User: What surface does this nanobody cover on the glycine cleavage system transcriptional repressor from Halieaceae?

Target, possibly a single domain of the protein: MQKAIVVSFIAEDRPGIVERLAAVVAEHGGNWEDARLSQLGGKFAGLALVNLPIAAEAALRDAIAGLAEEAIDCTVTDAGEMPAQQGELLTLALVGPDRPGIIHEVTRALRGAGLNLSRLESTVKSAPMSAEPLFHATLEARAPAATDRTTLEQELDRIAEAMGLEIDLLQRD

Starting nanobody: QVQLQESGGGLVQPGGSLRLSCAASGTTRPRGYLGWYRQAPGKERELVASINRRDETKYAESVEGRFTISRDNVKNTLYLQMNSLKPEDTAMYYCRDILYDSWGQGTQVTVSS

Co-folded model of the target and the binder:
């Protein structure tokens, strides 16, 4: 009998964090599957999907919690139901003058347009002659299955204009 | 993916004019967020002018009133009209797609008597 859990973690960036977590998972019969991990702001953090025997779950959860003694802060949750593969996966590019609240406003507008965000990467880039730094982001989102691409582009243009941003829908190739 | 090719640079006397062109190829682009940048020897690359998807333009203070950015969406071409050129405008000029952070190879502009 197998089940899946999601392990989230964060630590100060240092060698061996993934090795240590992977060792704990392997020692308890877990299989490290999908993961999204990143180094950012002096930290290393992420999510890992782990499949394991139900009989091993309690011991694995205890071992993961024990990583706090090594300054690796973990949270374990049961994996959700298998996601439905509905709607087109879209990639959006966005740029605009950096300002507080831009992520909140952008994600709220995208949610109101029916886009289900699955990944966001952002950075602030300095422009040598600009008075303001630029906020850049790349987002992956699923649009509802009935969404027409032309209609979506028009909605993204309205969002972009209202918020003073440039948003483009990347071409699939 | 997107390829940008600048043209129209050259040698010109102070007070003269040049028109730079940047042809975009590789993919069809609906109204991009585009810009011209320049780099003089020993200096960092700087923004000269930009135009966003709504045709709103911005210019560096050093060129405002003398340079005009424009585009032709049918030809998929970005332009920079440079008037009243000064020796300090001497630089390699680059076209950039700002949203995708793509650069052309550059075209040299030299203003000298």
């Amino acid at each position: 009998m197998q089940k899946a859990i999601v392990v989230s973690f964060i630590a100060e960036d240092r060698p061996g964090i993934v090795e240590r977590l992977a060792a704990v998972v392997a020692e308890h019969g877990g299989n490290w599957e999908d993961a999204r991990l990143s180094q950012l702001g002096g930290k290393f953090a992420g999510l890992a999907l782990v499949n394991l025997p139900i009989a091993a779950e309690a011991a694995l959860r205890d071992a993961i919690a024990g990583l706090a003694e090594e300054a690796i802060d973990c949270t374990v949750t049961d994996a959700g139901e298998m996601p439905a593969q509905q709607g087109e996966l879209l990639t959006l590019a966005l740029v605009g003058p950096d300002r507080p609240g831009i992520i909140h406003e952008v994600t709220r507008a995208l949610r109101g347009a029916g886009l289900n965000l699955s990944r966001l990467e952002s950075t602030v880039k300095s422009a040598p002659m600009s008075a303001e730094p630029l906020f850049h982001a790349t987002l992956e989102a699923r649009a509802p299955a009935a969404t027409d691409r032309t209609t979506l582009e028009q909605e993204l243009d309205r969002i972009a204009e209202a918020m003073g941003l440039e948003i483009d829908l990347l071409q699939r190739d | 993916q997107v390829q940008l090719q600048e043209s129209g640079g050259g040698l010109v006397q102070p007070g003269g004019s040049l028109r730079l062109s940047c042809a975009a190829s590789g993919t069809t682009r609906p109204r991009g967020y585009l810009g011209w940048y320049r780099q003089a020897p020993g200096k960092e690359r700087e923004l000269v002018a930009s135009i966003n998807r709504r045709d709103e333009t911005k210019y560096a203070e050093s060129v405002e009133g003398r340079f005009t950015i424009s585009r032709d969406n049918v030809k998929n071409t970005l332009y920079l009209q440079m008037n009243s050129l000064k020796p300090e405008d001497t630089a390699m000029y680059y076209c950039r797609d700002i949203l995708y952070d793509s650069w052309g190879q550059g075209t040299q502009v030299t203003v000298s008597s």

Model: It covers exposed strands and nearby loops, where a hydrophobic patch borders an acidic stretch. With each chain numbered sequentially, binder L99 in CDR3 rests on target A93, L94 and V95, while binder R53 and R54 in CDR2 pair with the target acids D157, E166 and D168. All structures and binding changes here are computed from modelled interfaces, not measured.

User: How does R29N+Y33V+R54K+I98V compare with the start?

Model: It is a poorer predicted binder, so the start remains the current lead. Beforehand, binder Y33 lies against target V95 and E166, and binder R54 pairs with that same E166. The edited design cannot be placed reliably on the target, and no single edit can be blamed.

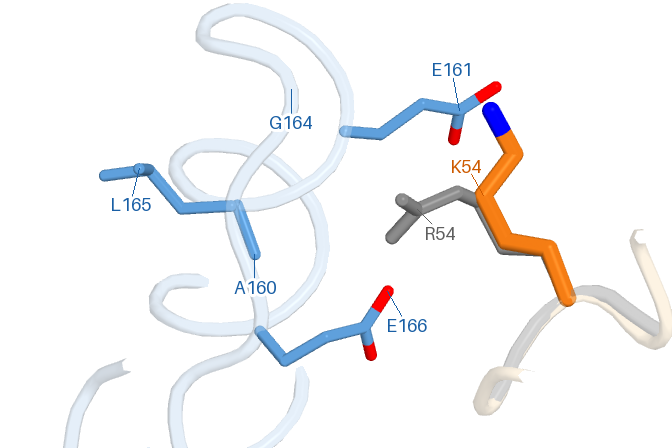
R54K laid onto the earlier pose near target E161 and E166, with the old side chain gray, the new one orange and target residues blue. Only one of the repeated predictions is pictured each time, with dashes for its possible hydrogen bonds; some don't hold up in repeat predictions, and the text doesn't count them.

User: What about T27K+T28H+I98Y+D101E?

Model: This design is expected to be a much stronger binder and becomes the current lead. Binder K27 gains a salt bridge to target D168, while binder H28 makes no lasting contact. Where binder I98 only grazed the surface, tyrosine lies against target V95, P128 and L134. Binder E101 keeps the salt bridge to target K125 and also reaches H136. The whole pose shifts, so the credit belongs to the edits as a group.

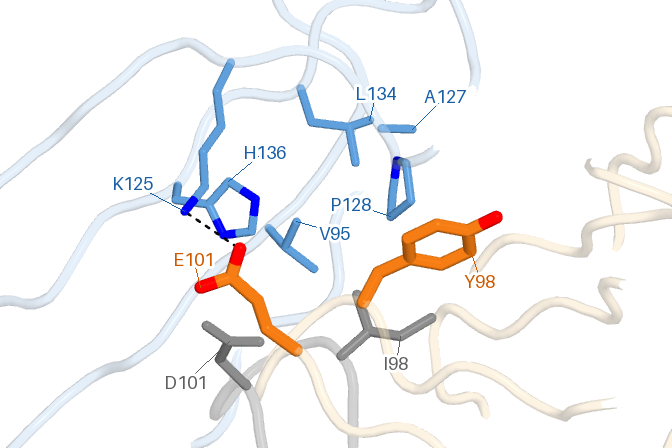
I98Y and D101E beside target V95, K125, P128, L134 and H136.

User: What does L99I do?

Model: Predicted binding is much weaker, and leucine stays. Isoleucine touches the same target residues, including A93, L94 and V95, and adds I167, so local contacts do not explain the drop. Elsewhere, binder K27 and R29 lose their salt bridges to target D168 and E166. Branching nearer the backbone may change how the nanobody sits.

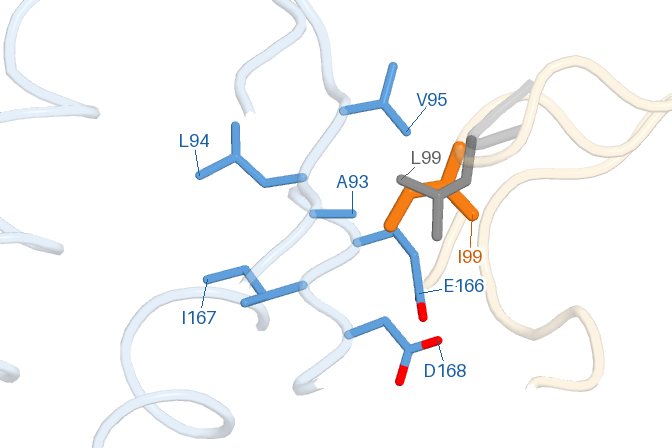
L99I against target A93, L94, V95 and I167.

User: And Y33M?

Model: It is computed to be strongly unfavorable and is not adopted. Methionine preserves this CDR1 position's packing against target V95, G96 and L134, but loses tyrosine's hydrogen bond to target E132. The backbone hydrogen bond to target E166 passes to binder G32, and binder K27 and R29 again lose salt bridges.

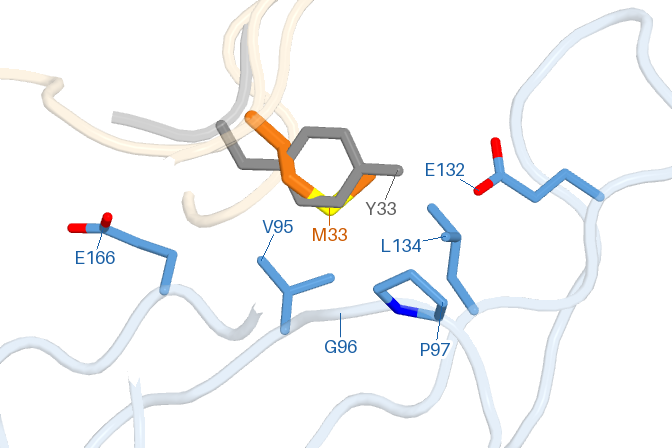
Y33M among target V95, G96, E132 and L134.

User: How does Y100P fare?

Model: It is predicted to be very damaging, so the current lead stands. Binder Y100 touches target A93 and hydrogen-bonds to target D168. Proline cannot donate that bond and may distort CDR3, though there is no dependable pose to show it.

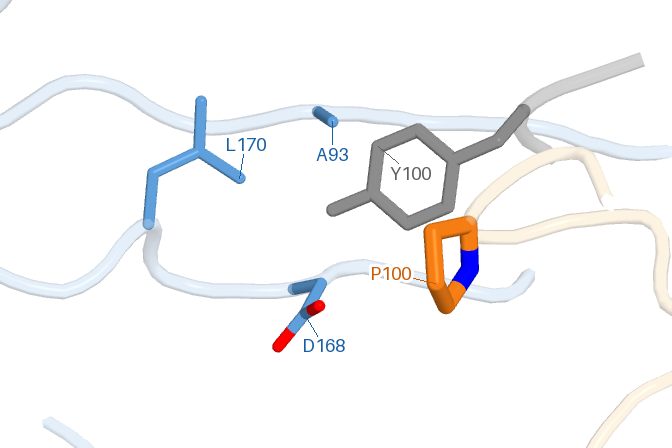
Y100P near target A93, D168 and L170.

User: What happens with R31I+Y33M?

Model: The pair gives a better predicted binder and becomes the current lead. Binder R31 had no stable contact, and isoleucine only brushes target E166. Binder M33 now covers target P97 as well as V95, G96 and L134, and retains the backbone bond to target E166. Binder K27 moves its salt bridge from target D168 to E166, and binder H28 gains a backbone bond to target D168.

Since Y33M alone is unfavorable, R31I makes the difference in this setting, perhaps by changing how CDR1 lies.

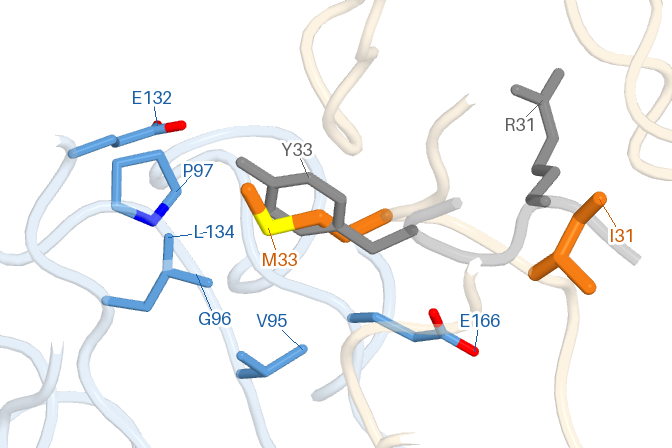
R31I and Y33M with target V95, P97, L134 and E166.

User: What is the effect of R29Q?

Model: Predicted binding is weaker, so arginine is kept. In the current lead, binder R29 forms salt bridges with E153 and D157 on a target helix. Glutamine holds on to the backbone bond with target D168 but, being shorter and neutral, loses those charge pairs, which probably explains the decline.

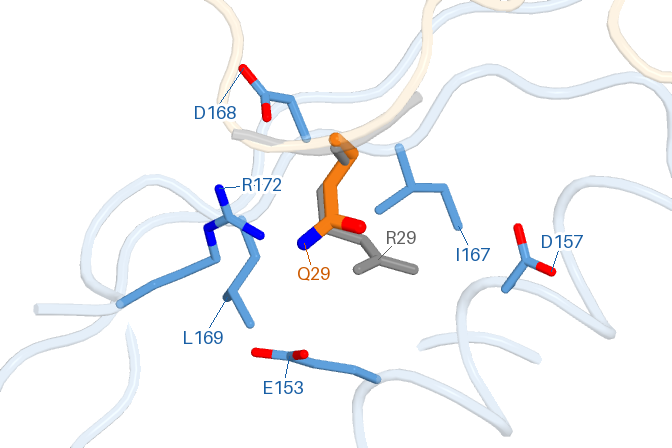
R29Q near target E153, D157 and D168.

User: How about K27N+R53S?

Model: That design is expected to be a much weaker binder and is dropped. Binder K27 paired with target E166, whereas asparagine finds no steady partner. Binder R53 paired with target E161 and lay along A160, G164 and L165, whereas serine hydrogen-bonds to target E166. Both edits remove positive charge facing an acidic surface, and their effects cannot be separated.

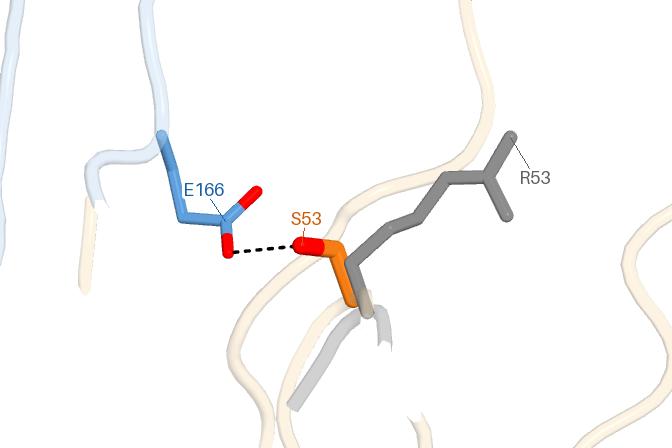
R53S near target E166, with the old binder laid onto the new pose.

User: What does E101D change?

Model: It is computed to be highly unfavorable, and glutamate stays. Aspartate still pairs with target K125 but no longer lies against target H136, and some binder CDR1 contacts also disappear. The charge is the same, so glutamate's extra reach appears to matter.

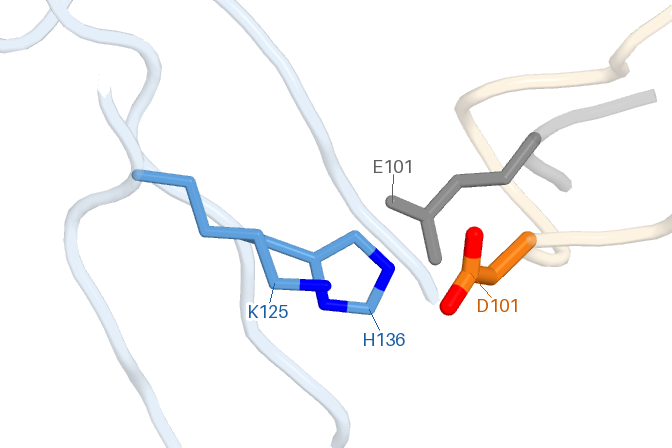
E101D beside target K125 and H136.

User: And N52K?

Model: It makes a far poorer predicted binder and is not carried forward. Binder N52 fits against target P97 and G164, while lysine gives up that fit and merely skims target E166. The spot may be too tight for a long side chain, even a positive one.

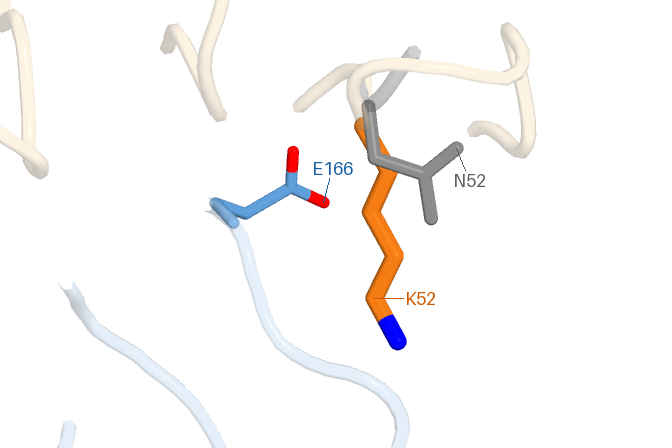
N52K near target E166, with the old binder laid onto the new pose.

User: How does H28K+L34I+R53F+E101S do?

Model: Predicted binding is far weaker, leaving the current lead in place. Phenylalanine and serine cannot form the salt bridges that binder R53 and E101 make with target E161 and K125. Binder H28 also contacted target D168 and L170, while binder L34 was marginal to the interface. With no trustworthy new pose, each edit's share is unknown.

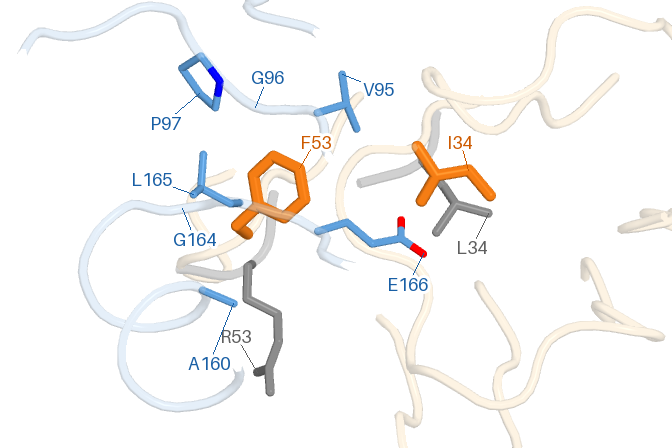
R53F and L34I laid onto the earlier pose near target V95, A160, G164 and E166.

User: What about L99P+Y100L?

Model: The pair is predicted to be severely damaging and is discarded. Binder L99 covered target A93, L94 and V95, and binder Y100 hydrogen-bonded to target D168. Proline plausibly disrupts that packing, and leucine lacks tyrosine's hydroxyl, but the new arrangement is uncertain.

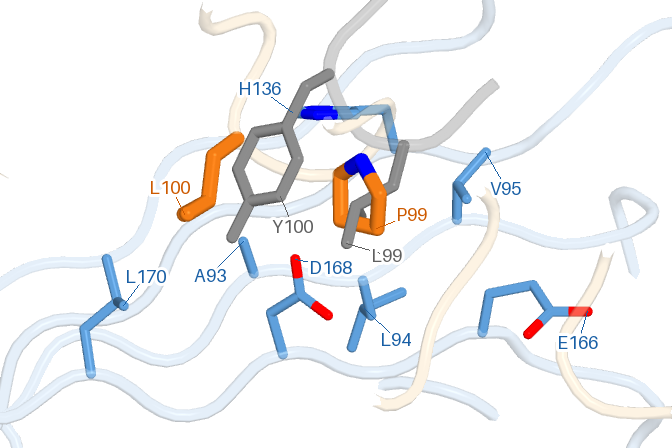
L99P and Y100L over target A93, L94, V95 and D168.

User: What comes of D97W?

Model: The design is expected to be a much weaker binder, so aspartate remains. Binder D97 sits close to target E166, a like charge, yet swapping it for tryptophan leaves no reliable pose. The ring may be too bulky, or aspartate may support the shape of CDR3.

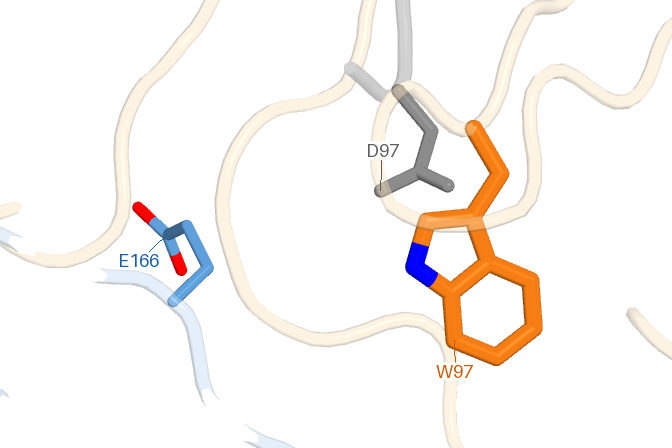
D97W next to target E166.

User: And R54G?

Model: It is predicted to be advantageous, and this design becomes the current lead. Binder R54 lay along target E161 through G164, but close to the positive target R99. Glycine hardly contacts the target, and binder E56 now forms a salt bridge with target R99. Removing the repulsion and gaining that pair seem to outweigh the lost packing.

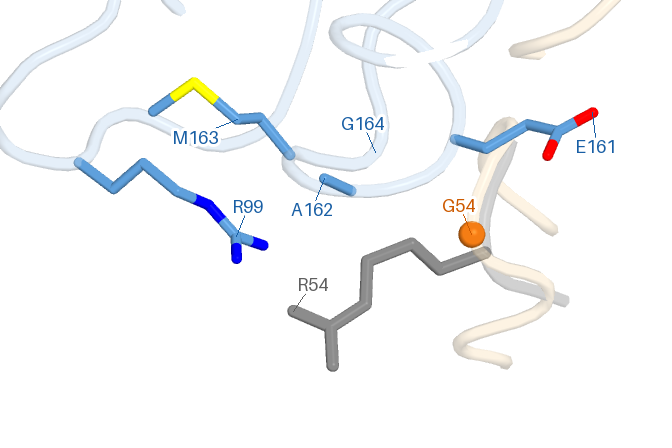
R54G near target R99 and E161 through G164.

User: How does R29W compare?

Model: It is a poorer predicted binder, and arginine stays. Tryptophan spreads over target E153, L156, I167, D168 and L169, but forfeits the salt bridges to target E153 and D157. Together with the glutamine result, this suggests that charge matters more here than surface covered.

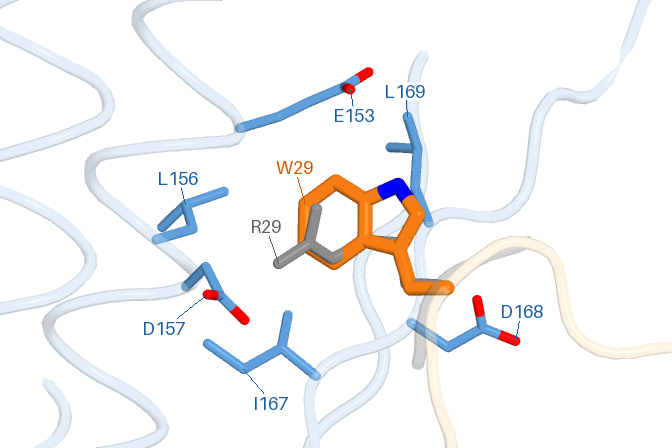
R29W against target E153, L156, D157 and L169.

User: What does I31L+E56D do?

Model: It is computed to be unfavorable, so neither edit is kept. Binder L31 grazes target E166 much as isoleucine does, while the shorter binder D56 loses the salt bridge to target R99. That loss is a plausible cause, although an effect of I31L cannot be excluded.

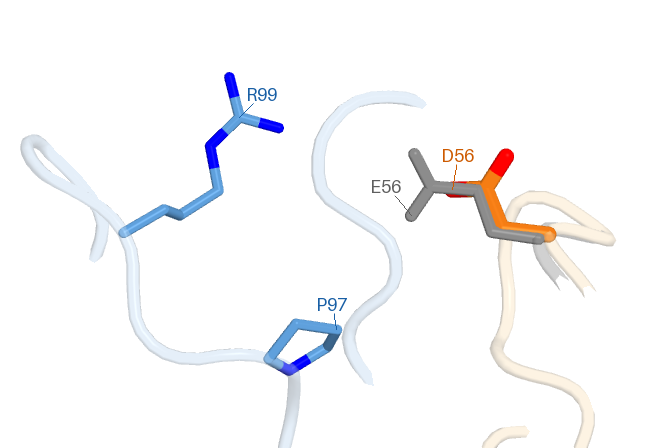
E56D near target P97 and R99.

User: What about G54I+L99R?

Model: Predicted binding is much weaker, and the current lead is unchanged. Arginine brings a charge to where binder L99 met target A93, L94 and V95, and isoleucine adds bulk where binder G54 skirted target E161 and G164. Either could interfere, and the pose is too uncertain to tell.

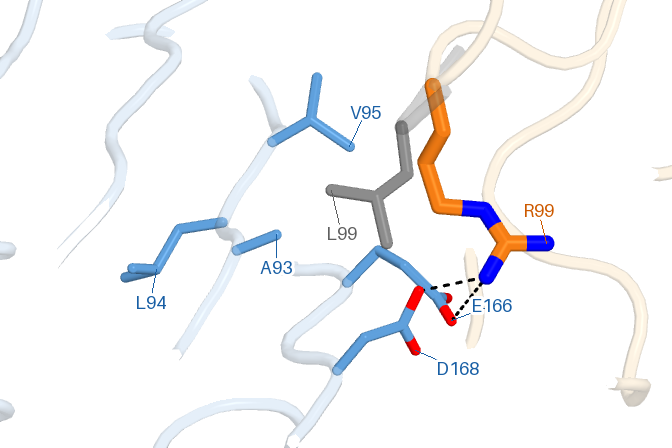
L99R by target A93, L94, V95 and E166.

User: How does Y98W fare?

Model: It is predicted to be highly damaging, so tyrosine stays. Binder Y98 lies against target V95, P128 and L134, whereas tryptophan keeps only L134 and adds A127. Binder M33 also loses target L134, and binder W103 loses target P128, suggesting that the larger ring displaces its neighbors.

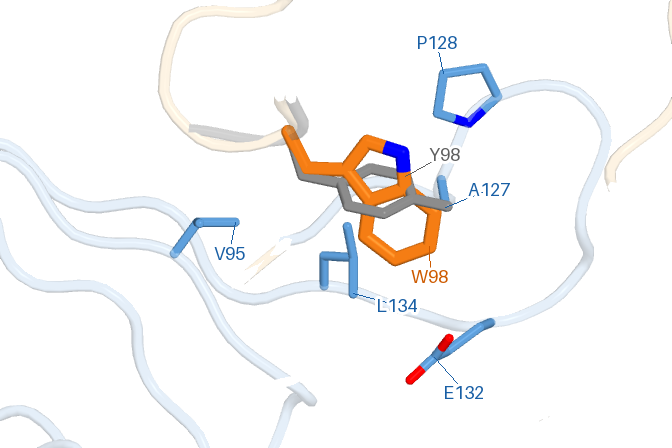
Y98W among target V95, A127, P128 and L134.

User: Which design is best overall?

Model: The one carrying T27K+T28H+R31I+Y33M+R54G+I98Y+D101E, which has a confidently modelled interface and is expected to be a much stronger binder than the start.

Its sequence: QVQLQESGGGLVQPGGSLRLSCAASGKHRPIGMLGWYRQAPGKERELVASINRGDETKYAESVEGRFTISRDNVKNTLYLQMNSLKPEDTAMYYCRDYLYESWGQGTQVTVSS

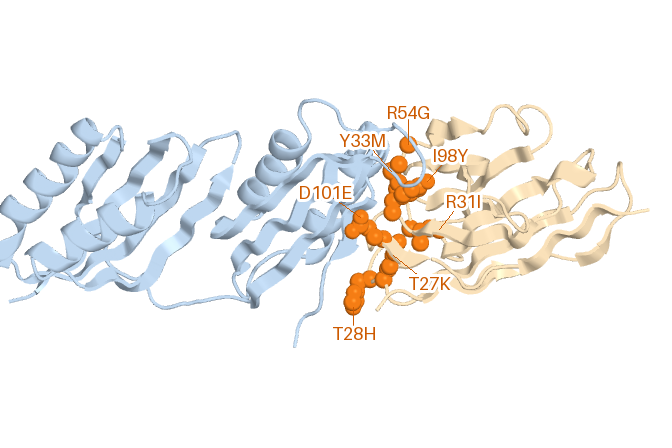
The final complex, with the target pale blue, the binder pale orange and side chains that differ from the start as orange spheres.

User: What does this target want from a binder?

Model: The predictions favor closely fitted hydrophobic side chains around target V95: leucine at binder position 99, tyrosine at 98, and methionine at 33 when accompanied by I31. Alongside them, CDR1 makes backbone hydrogen bonds to target E166 and D168, and binder Y100 also bonds to that aspartate.

Around this core they favor long side chains of complementary charge. Binder K27 meets target E166, binder R29 meets target E153 and D157, and binder R53 meets target E161. Glutamates at binder positions 56 and 101 reach target R99 and K125, respectively.

They disfavor neutralizing or shortening those partners, keeping arginine at binder position 54 near target R99, and adding bulk at binder positions 52, 97 or 98. Designs with proline at binder position 99 or 100 also fare poorly, and even edits as conservative as L99I and E101D carry large predicted costs.